The target was an acylphosphatase from Actinomycetes, a small enzyme that hydrolyses acyl phosphates.

Target sequence: MIDVIRRRALVSGVVQGVGFRFSTEGEADRIGVAGFVRNLPDGRVEVEVEGEPHDIEKLLTWLRDGGPSSARVDSVEIDEQDPTGASDFETR

Starting nanobody (VHH) sequence: QVQLQESGGGLVQAGGSLRLSCAASAAPPEITVVGWYRQAPGKERAAAAAAVGDGTIFAADSVKGRFTISRDNAKNTVYLQMNSLKPEDTAVYYCAAELVEQGTFDYWGQGTQVTVSS

The two are predicted to dock like this:
Amino acid sequence: MIDVIRRRALVSGVVQGVGFRFSTEGEADRIGVAGFVRNLPDGRVEVEVEGEPHDIEKLLTWLRDGGPSSARVDSVEIDEQDPTGASDFETR
Amino acid sequence: QVQLQESGGGLVQAGGSLRLSCAASAAPPEITVVGWYRQAPGKERAAAAAAVGDGTIFAADSVKGRFTISRDNAKNTVYLQMNSLKPEDTAVYYCAAELVEQGTFDYWGQGTQVTVSS
Repeated sequence: MIDVIRRRALVSGVVQGVGFRFSTEGEADRIGVAGFVRNLPDGRVEVEVEGEPHDIEKLLTWLRDGGPSSARVDSVEIDEQDPTGASDFETR
Repeated sequence: QVQLQESGGGLVQAGGSLRLSCAASAAPPEITVVGWYRQAPGKERAAAAAAVGDGTIFAADSVKGRFTISRDNAKNTVYLQMNSLKPEDTAVYYCAAELVEQGTFDYWGQGTQVTVSS
């Protein structure tokens, strides 16, 4: 059986208005994980990712390492989520 | 109130080119990111290409080398040059923008249809 997990990351910093969502979708597609990315009204970016644990950790590490060069990531808060059966990664 | 208006869509044969335009109908203070998204029939809307104010350009792997973003700041207009078009590029293309002064707001256009026949 293949384990599928889902994580929610809340990314703080200078992360809106810098192409963060576009970059995150590109990285998620490159890794092969599903989920979404969206801007929150409080200035944070919300990322949910679903897939195999190794692939999820690649994306989360990319976020913690600062995401795209145009952004400044100050912190990443990660929570567990129930898998939804997502099959693609979308920008919301 | 900012409105985005896409234009330039239409029917084109495979291998052809189109240039889409995205114009702001009201002069927004500053646009920090302009993106083009597309929604093919039966699929979710997906990112195609985007430009950040610092000059950074993003493009989805499926369009790299074929689509180019450019700006005409005098007209508050952003262009998407689409070359070497393929039938799988058929979609409604949406322009979207983020503004510095509003932070979290996105502005979306109404969409323009691009149809690529084989």

The site centred on the target's V15–G19 loop and the adjoining helix bearing R21, F22 and E25, and extended to the strand containing N39. Numbering is sequential along each chain and follows no antibody scheme. All structures and outcomes below were predicted by computation, and none was tested experimentally. Each trial mutated the best design so far, termed the parent, and was compared with it.

## Trial 1: G103P

G103, in the binder's CDR3, had no steady target contact. Applied to the parent, G103P was predicted to favor binding strongly, and it was carried forward. The P103 backbone hydrogen-bonded to target N39. Binder T104 gained packing against N39 and T56 against target S70, while Y37 and E98 lost theirs with target T91 and G17, respectively. Proline restricts the backbone and may have held CDR3 in a shape suited to the N39 strand.

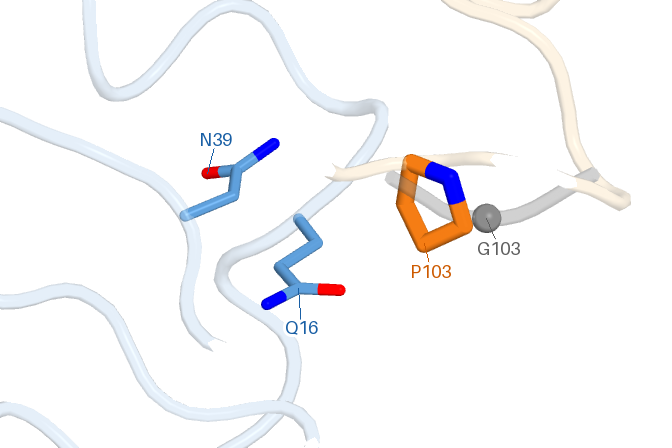
G103P near target Q16 and N39, with the old binder laid onto the new pose (old side chain gray, new orange, target residues blue). The close-ups each come from a single predicted structure, whose polar contacts are dashed; the text follows the consensus of the predictions, so the two can differ.

## Trial 2: I57T

I57, in CDR2, made no consistent contact with the target. Carrying I57T, the binder formed a stronger predicted interaction and became the parent. T57 also stayed clear of the target, and binder T56 lost its packing with target S70. The contacts did not explain the gain.

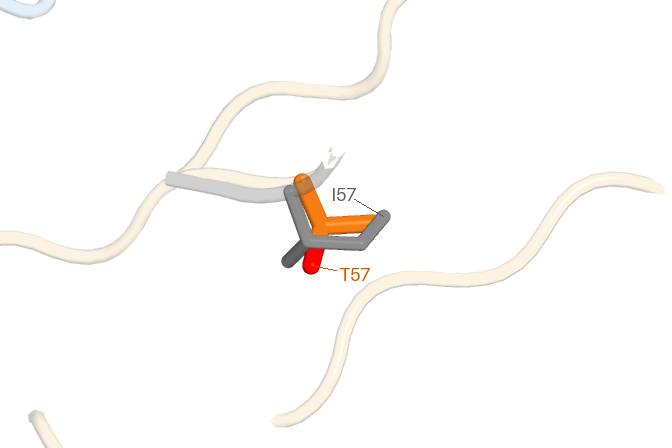
I57T, with no target residue close enough to be drawn.

## Trial 3: V33L, D106Q

V33 in CDR1 lay against target G17, and D106 in CDR3 formed a salt bridge with target R21. For V33L with D106Q, the prediction was that binding deteriorated sharply, so the parent was retained. L33 met G19 instead, and Q106 only grazed target R21 and T91. Binder P103 gained a backbone hydrogen bond to R21, but E98 lost its hydrogen bonds to target G17 and N39, and D61 its salt bridge to target R30. Removing a charge opposite R21 plausibly contributed, although neither mutation was isolated.

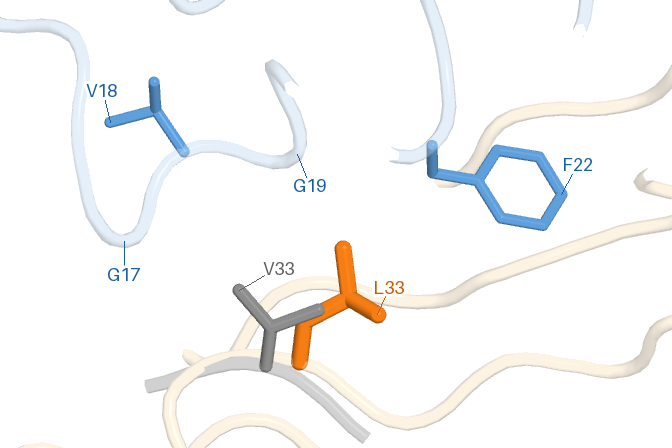
V33L beside target G17, V18, G19 and F22.

## Trial 4: V52L, F58L, A59G, T104P

In CDR2, V52 touched target V18, F58 covered G19, F22, S23 and P68, and A59 brushed F22. In CDR3, T104 rested against target N39, L40 and P41. Computed against the parent, the four mutations were strongly negative for binding and were discarded. L52 and G59 kept the earlier contacts, but L58 reached only G19 and F22. P104 touched target Q16 and P41, and binder P103 lost its hydrogen bond to N39. The looser hold on that strand may have mattered.

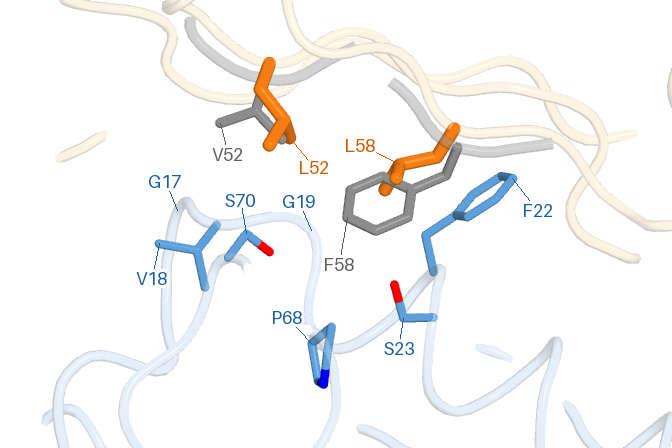
F58L and V52L with target G17–G19, F22, S23, P68 and S70.

## Trial 5: A50F, T56L, E98L, T104H

In CDR2, A50 contacted target F22 and T56 skimmed S70. In CDR3, E98 paired with target R21 and hydrogen-bonded to N39 and the G17 backbone, while T104 lay along N39–P41. The variant's modelled interaction lost much strength against the parent, which was kept. No reliable pose emerged, so new contacts could not be assigned. Leucine cannot reproduce the polar bonds of E98, one possible cause among four changes.

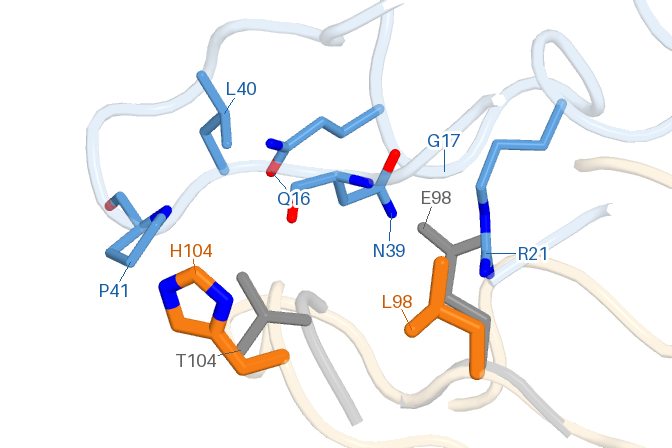
T104H and E98L laid onto the earlier design's pose, near target Q16, G17, R21 and N39–P41.

## Trial 6: A50K, V52A, F58K, P103V

In CDR2, A50 touched target F22, V52 touched V18, and F58 spanned G19, F22, S23 and P68. P103 in CDR3 met target Q16 and bonded through its backbone to N39. Under these mutations, predicted binding was far worse, and the parent stood. The binder could not be placed with confidence. Two lysines facing the nonpolar F22 ring were a likely liability, though their effect was not separated from the other changes.

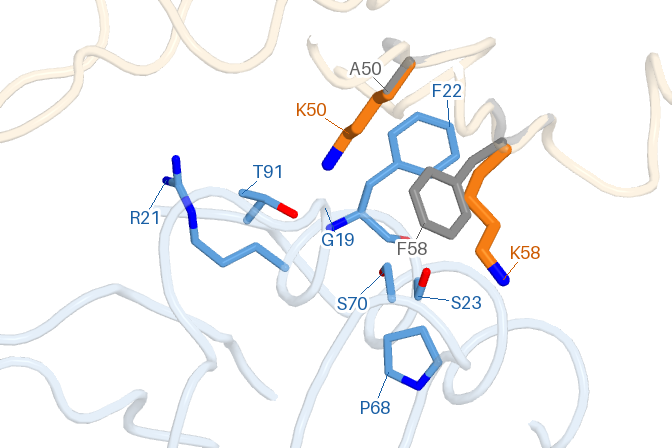
F58K and A50K laid onto the earlier design's pose, near target residues including G19, R21, F22 and S23.

## Trial 7: V33F

V33 in CDR1 contacted target G17. Applied to the parent, V33F was predicted to disfavor binding strongly and was not adopted. F33 lay against target G19 and F22 but no longer against G17. In this setting, the ring may have reached the helix at the expense of a close fit to the loop.

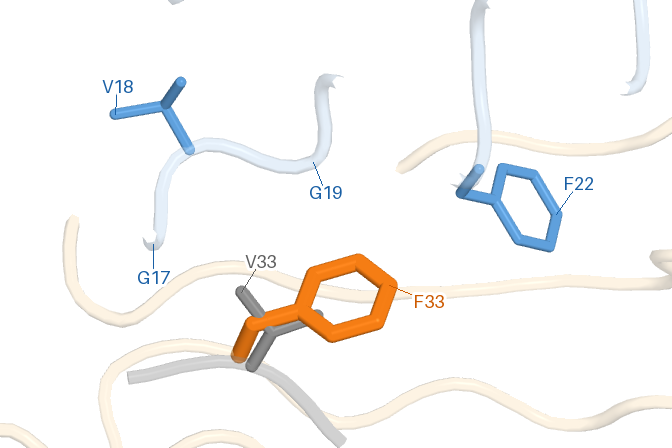
V33F with target G17, V18, G19 and F22.

## Trial 8: T32N

T32 in CDR1 also rested against target G17. Carrying T32N, the binder formed a weaker predicted interaction than the parent, which was retained. N32 preserved the packing and added a hydrogen bond to the G17 backbone, so the contacts did not account for the decline.

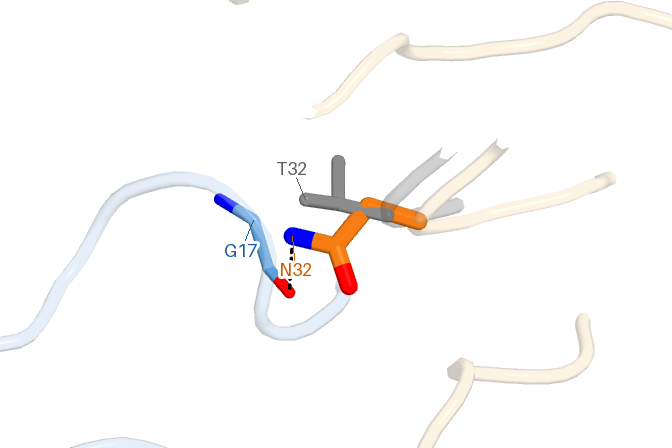
T32N beside target G17.

## Trial 9: G53L, F58M

In CDR2, G53 had no stable target contact, whereas F58 touched target G19, F22, S23 and P68. The takeaway for G53L with F58M was that predicted binding improved, and both entered the parent. L53 made no steady contact, and M58 retained only G19 and F22. Flexible methionine may have fitted that surface better, or leucine may have restrained CDR2; the trial did not distinguish these possibilities.

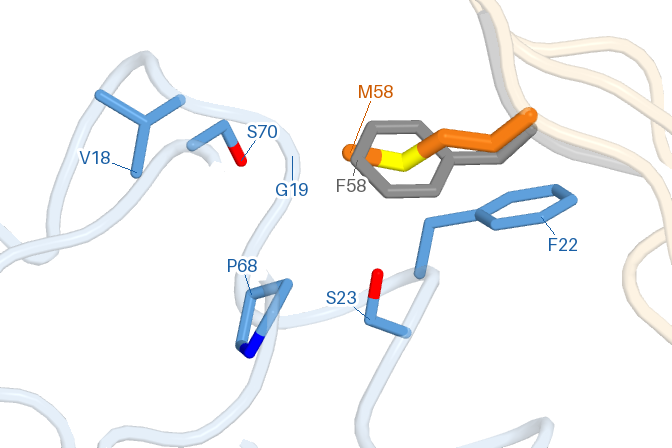
F58M with target V18, G19, F22, S23, P68 and S70.

## Trial 10: V33F

In the new parent, CDR1 residue V33 still touched target G17. Computed against this parent, V33F was strongly negative for binding and was set aside. F33 again exchanged G17 for G19 and F22. Binder T32 gained a hydrogen bond to the G17 backbone, and Y37 and T56 gained packing with target F22 and S70, respectively. These additions apparently did not compensate for the altered fit at position 33.

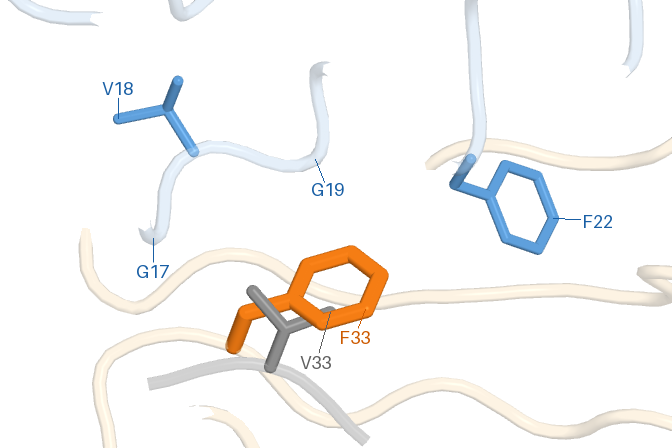
V33F near target G17–G19 and F22.

## Trial 11: T32N

T32 in CDR1 remained against target G17. The predicted interaction of the T32N variant was far weaker than the parent's, and the mutation was dropped. N32 still touched G17, and framework E44 no longer sat near the like charge of target E90. Neither observation explained the loss.

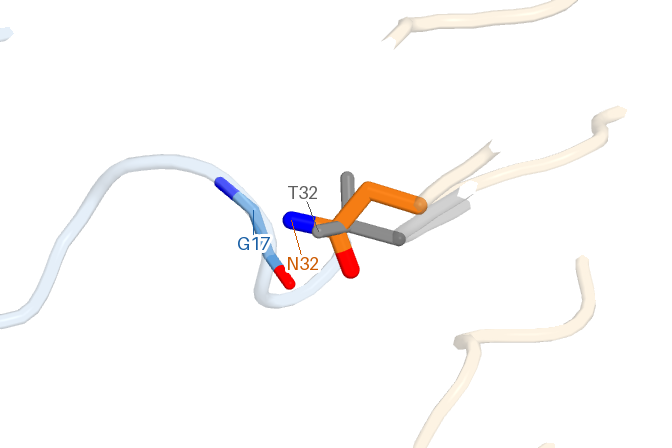
T32N next to target G17.

## Trial 12: T32N, M58F, V100A, T104G

T32 in CDR1 touched target G17, and M58 in CDR2 touched G19 and F22. In CDR3, V100 had no steady contact, while T104 lay along target N39–P41. Under the four mutations, modelled binding was much worse, leaving the parent unchanged. N32 and F58 kept the same partners, and A100 had none. The G104 backbone bonded to target Q16 and binder Y37 reached target T91, but the strand packing and the bond from P103 to N39 disappeared. Glycine may have loosened CDR3, although no single mutation could be blamed.

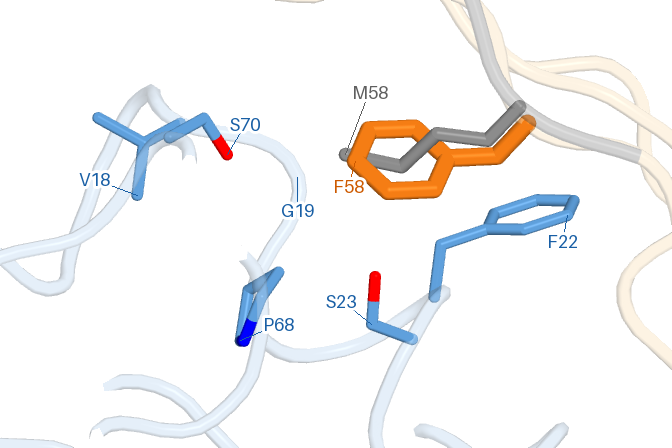
M58F with target V18, G19, F22, S23, P68 and S70.

## Trial 13: T32M, A59T

T32 in CDR1 contacted target G17, and A59 in CDR2 lightly touched target F22. Applied together, T32M and A59T were predicted to disfavor binding strongly, and neither was kept. M32 and T59 made the same contacts as their predecessors, leaving the cause unresolved.

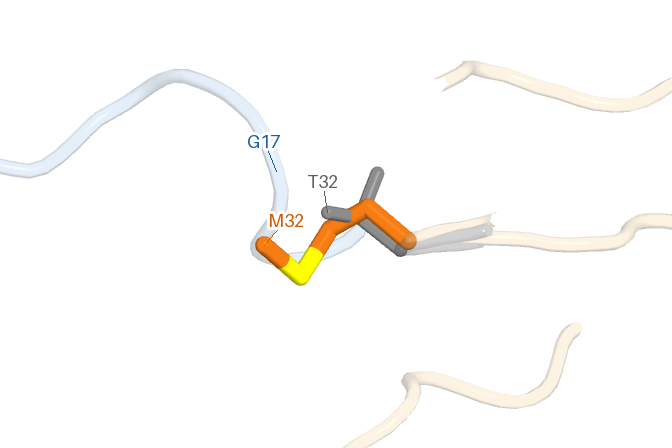
T32M beside target G17.

## Trial 14: A50T

A50 in CDR2 sat against target F22. Carrying A50T, the binder formed a far weaker predicted interaction, and the parent was retained. T50 still met F22, and binder V33 gained contact with target V18. A branched, hydroxyl-bearing side chain may have suited the aromatic ring less well than a methyl group.

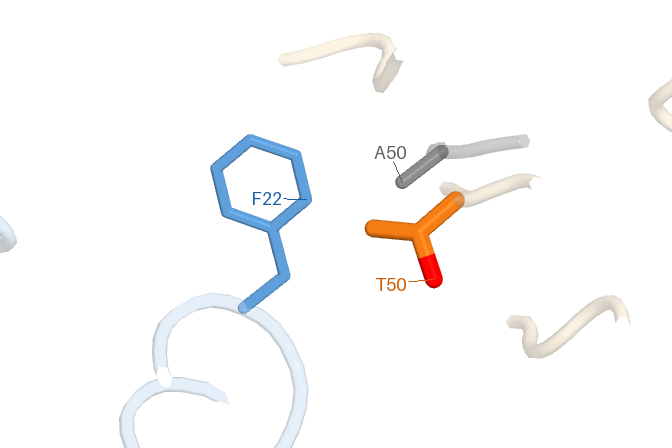
A50T against target F22.

## Trial 15: A50F

The same CDR2 alanine, facing target F22, was changed to phenylalanine. For A50F, computed binding deteriorated, and alanine stayed. F50 maintained the F22 contact. The penalty was smaller than for threonine, suggesting that polarity or branching cost more here than bulk alone.

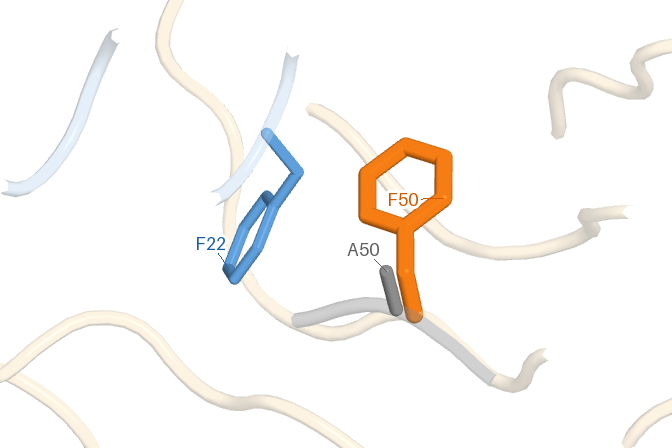
A50F against target F22.

## Trial 16: T32N, V33F, V52L, V100G

T32 and V33 in CDR1 touched target G17, V52 in CDR2 touched target V18, and V100 in CDR3 had no steady contact. The variant's predicted interaction gained strength over the parent, and all four mutations were kept. N32 and L52 retained their partners, G100 had none, and F33 now spanned G17, G19 and F22. Framework Y37 packed against target T91, framework R45 bonded to the T91 backbone, and E98 gained packing with G17. Binder P103 lost its bond to target N39, and T104 its packing with N39 and L40.

T32N and V33F had each been unfavorable alone. The combination may have shifted the binder so that F33 reached F22 without leaving G17, but no individual mutation could be credited.

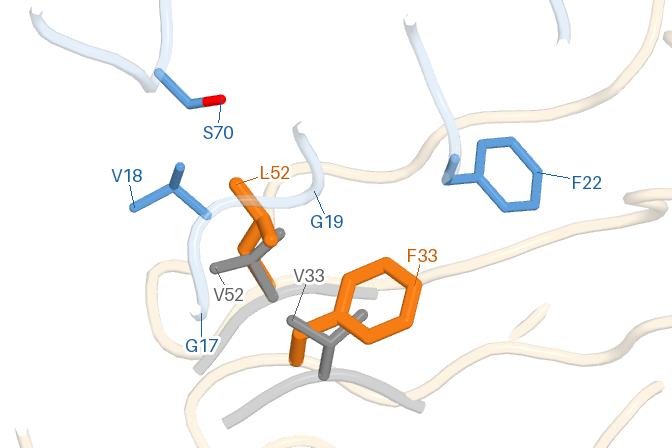
V33F and V52L with target G17–G19, F22 and S70.

## Final design and interface preferences

The trial 16 variant was the best overall, with a confidently modelled interface and far better predicted binding than the start. It carried T32N, V33F, V52L, G53L, I57T, F58M, V100G and G103P.

Final sequence: QVQLQESGGGLVQAGGSLRLSCAASAAPPEINFVGWYRQAPGKERAAAAAALLDGTTMAADSVKGRFTISRDNAKNTVYLQMNSLKPEDTAVYYCAAELGEQPTFDYWGQGTQVTVSS

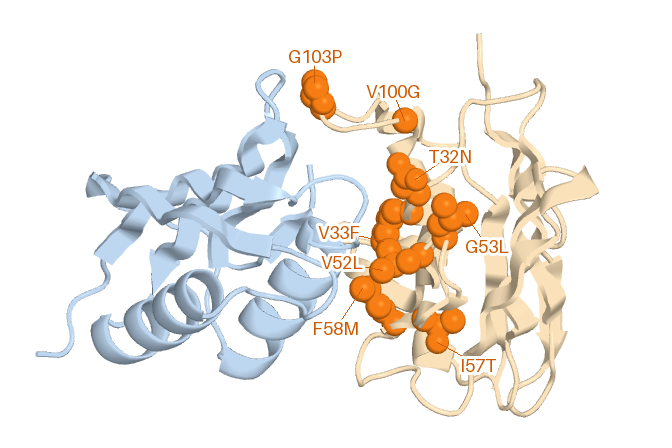
The final complex, with the target pale blue, the binder pale orange and side chains differing from the start as orange spheres.

The predictions favored a largely nonpolar surface around target G17–G19 and F22, supplied by binder F33, Y37, A47, A50, L52 and M58. Beside it, they favored acidic side chains at 98 and 106 opposite target R21, with E98 also bonding to G17 and N39. In CDR3 they favored proline at 103, the one single mutation with a large predicted gain, flanked by polar Q102 and T104, which in the final model hydrogen-bonded around target Q16 and, for T104, to N39.

The predictions disfavored threonine or phenylalanine in place of A50, as well as combinations that neutralized E98 or D106, placed lysines by target F22, or replaced T104. Asparagine at 32 and phenylalanine at 33 were favored only together with L52 and G100, and were better avoided as single mutations.